# Substitutions in a nanobody against a clostridial cupin

The target is a cupin type-2 domain-containing protein from Clostridia, or possibly one domain of it. The site consists mostly of loops and strands, with a helix contributing a lysine.

All structures and outcomes here are computational predictions, and none has been measured experimentally.

Target sequence: MGIKILHVDRDYVRIPLVPGGDARAVVWPGMGGKNASLHYVVMKPGQENVPHVHKMSEDIIYVIQGQGVAVDLDQGTEHPFTKGSVIYVPPGIQHTVKATGTEDYIVVGTLAPADTEMYLKAGIKW

Starting nanobody (VHH, 114 residues): DVQLQESGGGLVQAGGSLRLSCAASGSLSSASVVGWWRQAPGKEREFVARIFGDGSIDLADSVKGRFTISIDSAENTLALQMNRLKPEDTAVYYCFAYDGRIYWGQGTQVTVSS

Predicted complex (target, then binder):
Amino acid sequence: MGIKILHVDRDYVRIPLVPGGDARAVVWPGMGGKNASLHYVVMKPGQENVPHVHKMSEDIIYVIQGQGVAVDLDQGTEHPFTKGSVIYVPPGIQHTVKATGTEDYIVVGTLAPADTEMYLKAGIKW
Amino acid sequence: DVQLQESGGGLVQAGGSLRLSCAASGSLSSASVVGWWRQAPGKEREFVARIFGDGSIDLADSVKGRFTISIDSAENTLALQMNRLKPEDTAVYYCFAYDGRIYWGQGTQVTVSS
Repeated sequence: MGIKILHVDRDYVRIPLVPGGDARAVVWPGMGGKNASLHYVVMKPGQENVPHVHKMSEDIIYVIQGQGVAVDLDQGTEHPFTKGSVIYVPPGIQHTVKATGTEDYIVVGTLAPADTEMYLKAGIKW
Repeated sequence: DVQLQESGGGLVQAGGSLRLSCAASGSLSSASVVGWWRQAPGKEREFVARIFGDGSIDLADSVKGRFTISIDSAENTLALQMNRLKPEDTAVYYCFAYDGRIYWGQGTQVTVSS
């Protein structure tokens, strides 16, 4: 497999991570992404993804636009972030992310390794 | 603005049972996460049991098979049934809720005597 050029608006499958929002898997097992996945996520102000955990994966999130709060549900702590922030979630930490402010929250998140169970639970086959 | 109030703590002999209850001013069934944490003397607060908004339940390994967590939607209370208690379960037990913000109760003491 050679170099692939993908685009977040073209080459993705939608995943139900954000109720009423837009979460796109761009690099993922279905297109051959093995050691990592990459997701493009848009949330409107006030939206929040579902509480979740990746048992074996680091979750690394770069904030392109907007602001919000990352919530560590194991420690019971809140961590505000803004544009340019990088949110690092170790494997096994239950968490959620809430968009705040007035701009759309737009991020790129990666899981290393890819979390295959997430796609199976969403009913996504490949 | 949610307020949480624990009750049901006390002294119990090892092997015994105790039921904790947490009353809330806001809807527990609509919260993203509700649960119980505990803190023993000289230790950090640790996770015990929780219920997610989709109804799924997560228990700490140390309490699996002994503790049961449930919500009574009609009474808007969160319960922790603790069976086969051990001295190691001695701690202050805190009710926790997340509904876009973090809320902690004041805590209730559980003491398990040998």

Numbering runs sequentially along each chain and follows no antibody scheme. Each step is compared with the current lead, initially the starting nanobody, and substitutions are always in the binder.

## Step 1: Phe52Leu + Tyr98Val

Phe52 in CDR2 rests on the target's Pro51 and Gln94. Tyr98 in CDR3 hydrogen-bonds to target Glu48 and contacts Val71, Leu73 and Thr96. The variant is expected to be a much weaker binder and is dropped. No reliable pose emerges. Losing two rings and a hydroxyl probably empties the interface, though either substitution could be responsible.

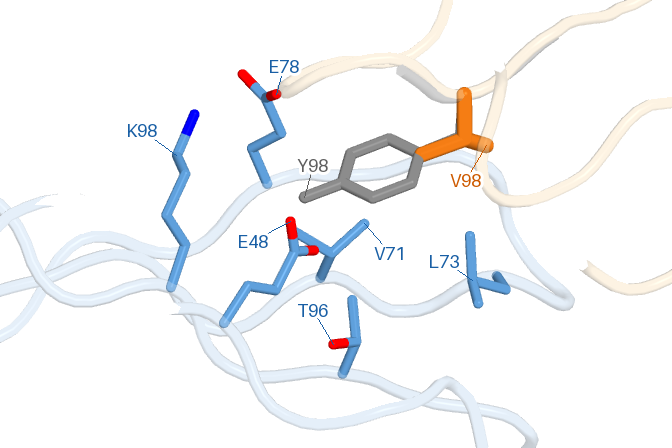
Tyr98Val near Glu48, Val71, Leu73 and Thr96, with the old side chain gray, the new one orange and target residues blue. These views use one predicted model apiece and draw its polar contacts as dashes; the text follows the consensus of the predictions, so the two can differ.

## Step 2: Ser32Pro

Ser32 in CDR1 lies against the target's Pro51. With proline, the design is expected to be a stronger binder and becomes the lead. The contact partner stays the same, but proline may offer it a less polar surface or stiffen the loop.

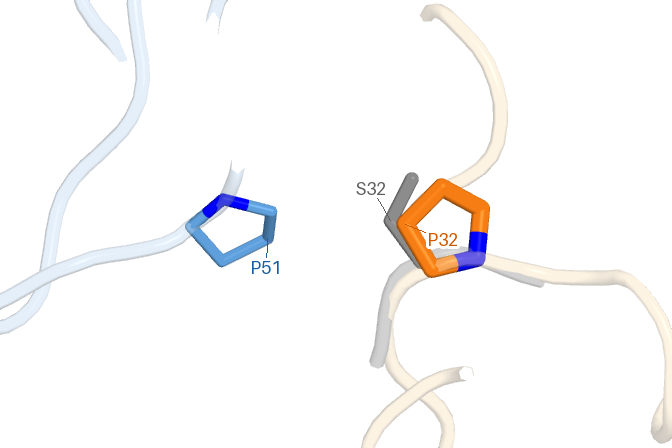
Ser32Pro beside the target's Pro51.

## Step 3: Ile102Phe

Ile102 in CDR3 covers the target's Val71, Gly76, Thr77 and Glu78, and its backbone hydrogen-bonds to Glu78. Phenylalanine is expected to give a weaker binder, so isoleucine stays.

The ring keeps Val71 and Gly76 and reaches Leu73, but gives up Thr77 and Glu78. Elsewhere, binder Val33 leaves Pro51, Phe96 leaves Leu73, and Trp37 loses its hydrogen bond to the Asp74 backbone. The rigid ring seems to nudge the whole interface.

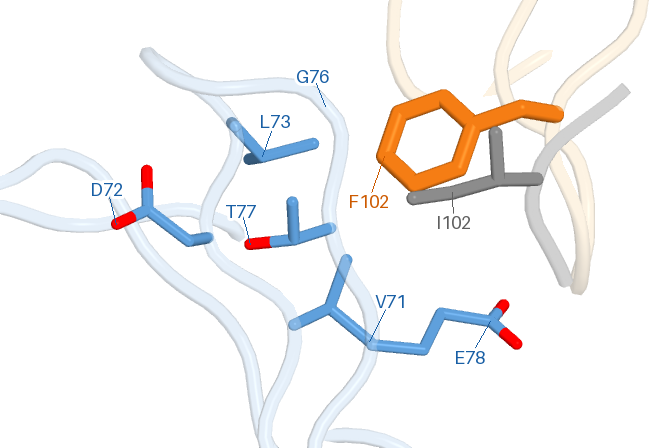
Ile102Phe with target Val71, Leu73, Gly76, Thr77 and Glu78.

## Step 4: Gly100Asp + Ile102Arg

Gly100 in CDR3 makes a backbone hydrogen bond to the target's Lys98, while Ile102 covers Val71 and Gly76 through Glu78. A far weaker binder is expected, and the pair is discarded. The model cannot place it confidently. Aspartate may be repelled by target Glu48, or arginine may resist burial against Val71.

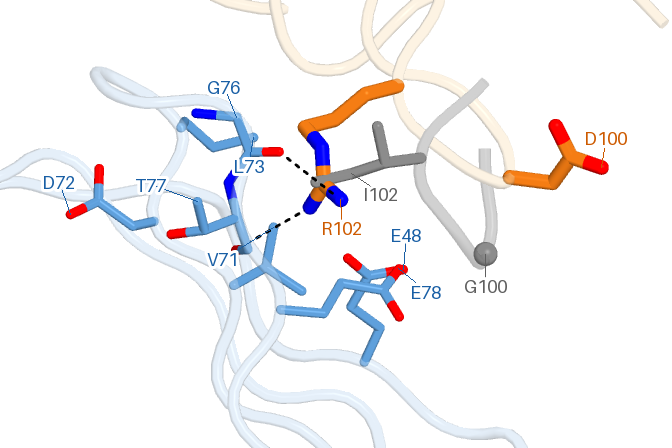
Gly100Asp + Ile102Arg near target Glu48, Val71, Gly76 and Glu78.

## Step 5: Arg50His + Asp58Tyr

In CDR2, Arg50 forms a salt bridge with the target's Asp74, hydrogen-bonds to the Leu73 backbone and touches Gln94. Asp58 has no steady partner. This pair is expected to give a stronger binder and joins Pro32 in the lead.

His50 sits against Leu73 and hydrogen-bonds to Gln94, while Tyr58 covers Val53 and Gln94. In the framework, Trp37 gains target Gln75 and Gly76 but loses its Asp74 hydrogen bond, and Phe47 reaches Gln94. Binder Val33 and Phe96 both leave Leu73. The added aromatic packing plausibly outweighs the lost salt bridge, although neither substitution can be credited alone.

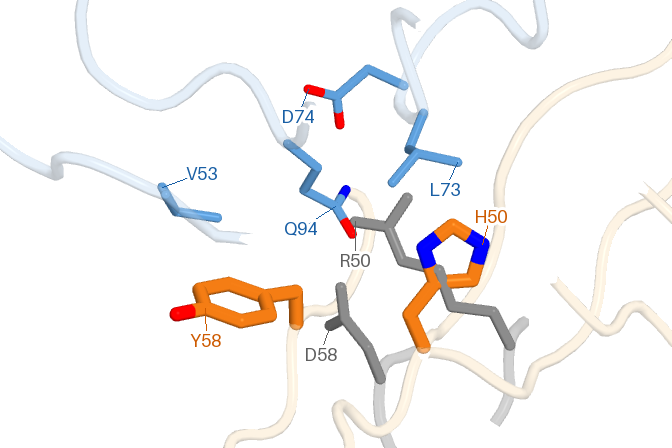
Arg50His + Asp58Tyr with target Val53, Leu73, Asp74 and Gln94.

## Step 6: Ser56Glu + Gly100Glu

Ser56 in CDR2 only grazes the target's Lys121, and Gly100 holds target Lys98 through its backbone. The result is expected to be a much weaker binder, leaving the lead unchanged. Its pose is uncertain. As in step 4, an acid at position 100 may conflict with target Glu48, but both tests include a second substitution.

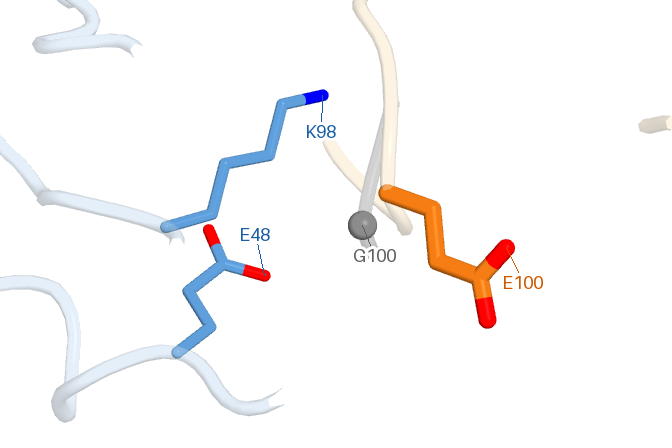
Gly100Glu near the target's Glu48 and Lys98.

## Step 7: Phe52Leu + Ser56Asp

Phe52 now spans the target's Pro51, His52, Val53 and Gln94, while Ser56 brushes Lys121. Here a far weaker binder is expected, and neither substitution is kept.

Asp56 forms a salt bridge with Lys121 and binder His50 gains packing on Gln94, but Leu52 touches only His52. The new charge pair apparently cannot make up for the ring's broad coverage.

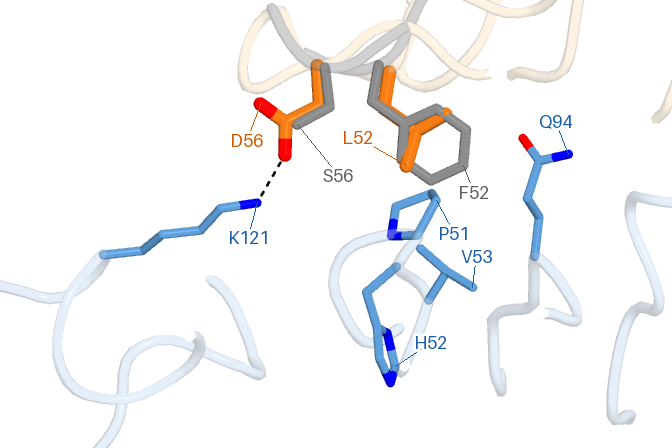
Phe52Leu + Ser56Asp with target Pro51, His52, Val53, Gln94 and Lys121.

## Step 8: Gly100Ser

Gly100 contributes its backbone hydrogen bond to the target's Lys98. The serine variant is expected to be about as strong a binder, and glycine stays. The bond survives, suggesting that a small neutral side chain fits but adds nothing.

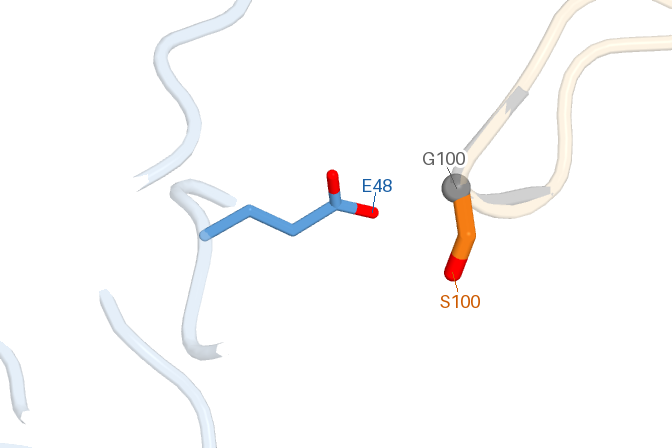
Gly100Ser near the target's Glu48.

## Step 9: Ile102Met

In the current lead, Ile102 contacts only the target's Gly76. Methionine is expected to make a much stronger binder, and this becomes the lead.

Met102 also contacts only Gly76, so the contacts do not explain the gain. A flexible, unbranched chain may settle on this surface better than isoleucine or phenylalanine can.

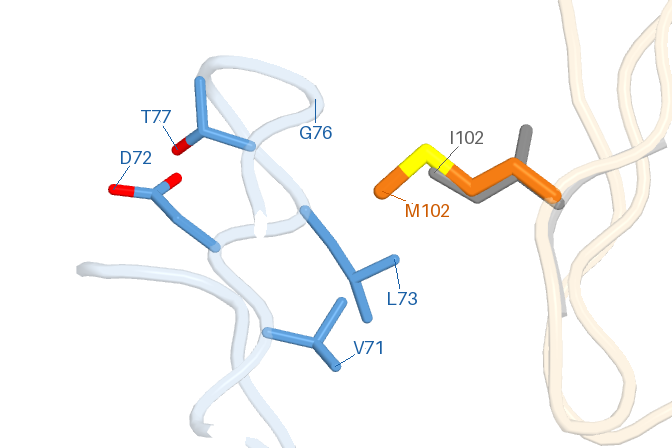
Ile102Met with target Val71, Leu73, Gly76 and Thr77.

## Step 10: His50Asp

His50 leans on the target's Leu73 and hydrogen-bonds to Gln94. The aspartate version is expected to be a far weaker binder and is set aside. It has no dependable pose. A short acid probably covers Leu73 poorly and may be repelled by target Asp74, which arginine once paired with.

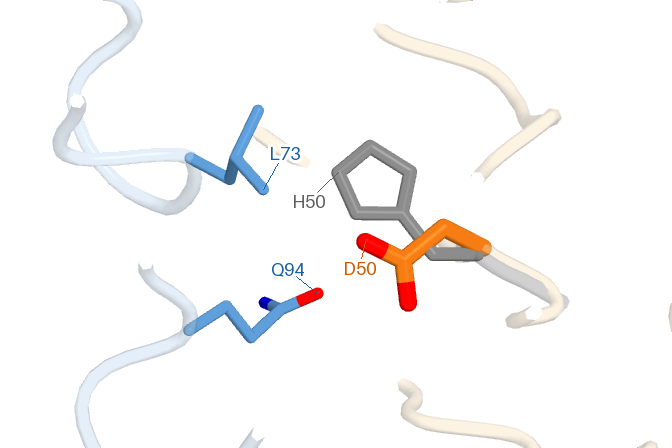
His50Asp near the target's Leu73 and Gln94.

## Step 11: Phe52Val

Phe52 lies across the target's Pro51, His52, Val53 and Gln94. With valine, a much weaker binder is expected, so the ring stays. No clear binding mode appears. Valine is hydrophobic but probably too short to span this patch.

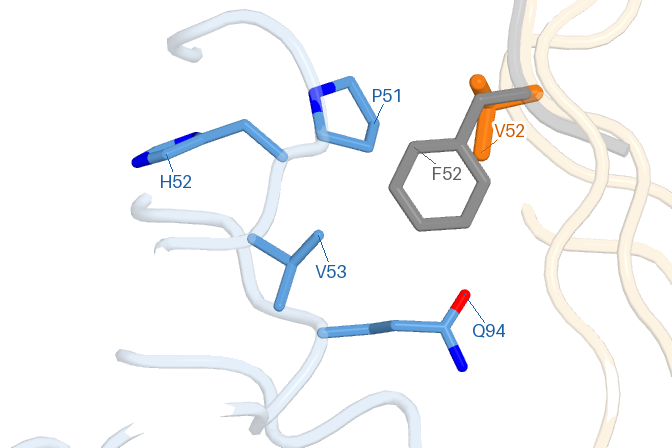
Phe52Val near target Pro51, His52, Val53 and Gln94.

## Step 12: Tyr98His

Tyr98 hydrogen-bonds to the target's Glu48 and now contacts Pro51 as well as Val71, Leu73 and Thr96. Histidine is expected to yield a far weaker binder and is not adopted. The placement becomes unreliable. The smaller, more polar ring likely cannot both fill the hydrophobic patch and reach Glu48.

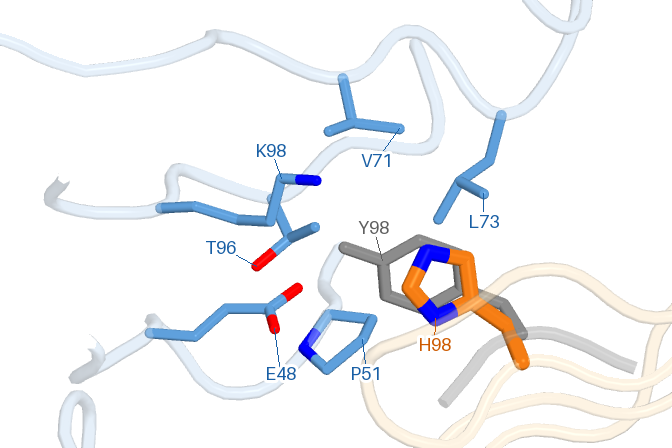
Tyr98His near target Glu48, Pro51, Val71, Leu73 and Thr96.

## Step 13: Val33Trp + Phe52Tyr

Val33 in CDR1 touches the target's Pro51, which Phe52 also covers along with His52, Val53 and Gln94. Together the substitutions are expected to make a much weaker binder, and the lead stands. The model finds no convincing pose. Both add bulk around Pro51, so crowding is plausible, but tyrosine's own effect remains unknown.

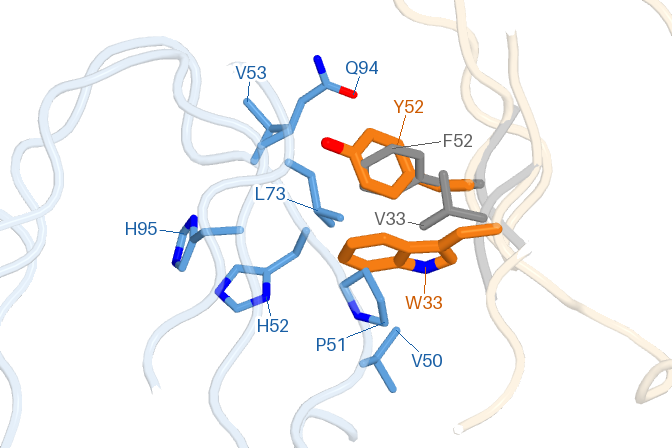
Val33Trp + Phe52Tyr near target Pro51, His52, Val53 and Gln94.

## Step 14: Phe52Asp

Phe52 covers the target loop from Pro51 to Val53, plus Gln94. Aspartate is expected to leave a far weaker binder and is rejected. Without a trustworthy pose, the likely explanation is lost packing, compounded by a charge against proline and valine.

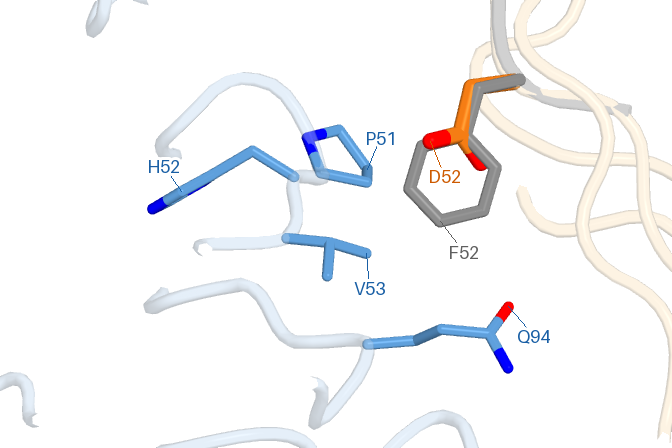
Phe52Asp near target Pro51, His52, Val53 and Gln94.

## Step 15: Tyr98Leu

Tyr98 links the target's Glu48 with the patch formed by Pro51, Val71, Leu73 and Thr96. The leucine variant is expected to be a much weaker binder, so tyrosine remains. Its position on the target is unresolved. Leucine keeps hydrophobic character but lacks the flat ring and hydroxyl, either of which may matter.

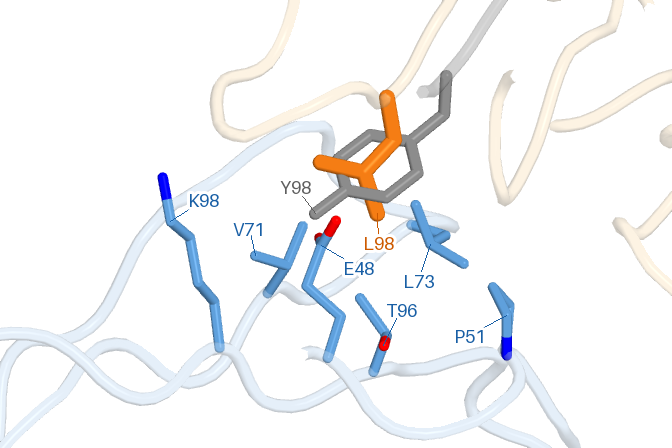
Tyr98Leu near target Glu48, Pro51, Val71, Leu73 and Thr96.

## Step 16: Tyr98Met

The substitution replaces the same tyrosine, with its hydrogen bond to target Glu48 and its packing around Val71 and Leu73. A far weaker binder is expected, and methionine is not kept. Again no pose is reliable. Length and flexibility seem unable to replace tyrosine's combination of ring and donor.

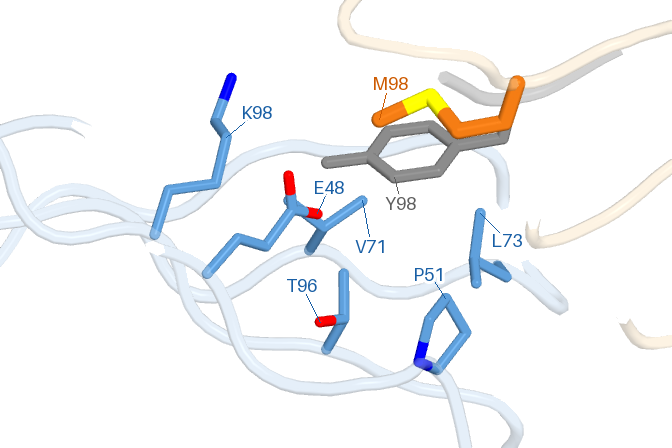
Tyr98Met near target Glu48, Pro51, Val71, Leu73 and Thr96.

## Step 17: Ser56Asp

Ser56 makes only glancing contact with the target's Lys121. The aspartate variant is expected to be an about equally strong binder, so serine stays.

Asp56 forms a salt bridge with Lys121, whose benefit may be offset by the cost of shedding water. This neutral result, though on a later lead, points to Phe52Leu as the cause of the loss in step 7.

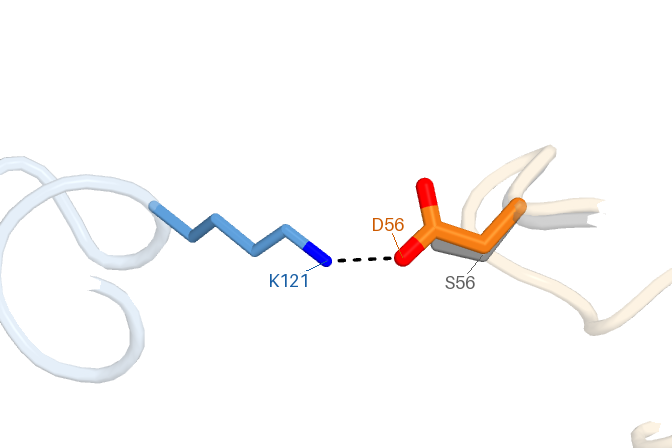
Ser56Asp beside the target's Lys121.

## The resulting design

The best design is the lead from step 9, carrying Ser32Pro + Arg50His + Asp58Tyr + Ile102Met. It is expected to be a much stronger binder than the starting nanobody, and its interface is modelled with confidence.

Final sequence: DVQLQESGGGLVQAGGSLRLSCAASGSLSSAPVVGWWRQAPGKEREFVAHIFGDGSIYLADSVKGRFTISIDSAENTLALQMNRLKPEDTAVYYCFAYDGRMYWGQGTQVTVSS

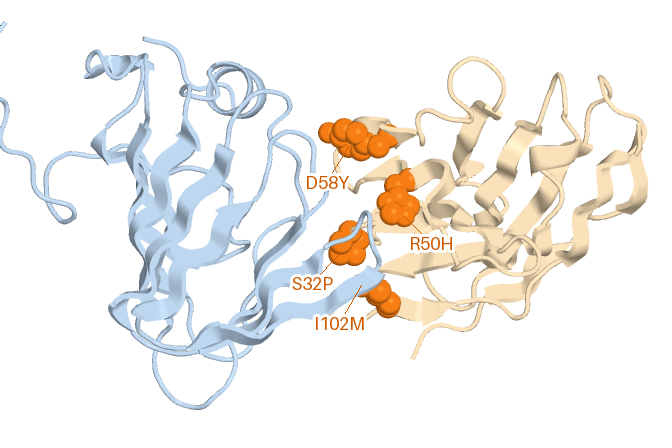
The final complex, with the target pale blue, the binder pale orange and side chains that differ from the start as orange spheres.

## What this target wants from a binder

The predictions favor two aromatic anchors: Phe52 over the target's Pro51, His52, Val53 and Gln94, and Tyr98 against Val71 and Leu73 with a hydrogen bond to Glu48. Every smaller replacement tried at either position belongs to a design predicted to bind far more weakly.

Around these anchors, they favor Pro32 against target Pro51, His50 together with Tyr58 around Gln94, and flexible methionine at 102 over Gly76. Position 100 accepts glycine or serine, both preserving the backbone bond to target Lys98. Binder Val33, Trp37 and Phe47 add packing and Asp54 pairs with target Lys121, though none is tested alone.

The models argue against aspartate at 50 or 52 and phenylalanine at 102. Acids at 100, arginine at 102 and added bulk at 33 and 52 are suspect, but only on evidence from paired substitutions. A salt bridge from position 56 brings no predicted gain, so close packing looks more useful here than extra charge.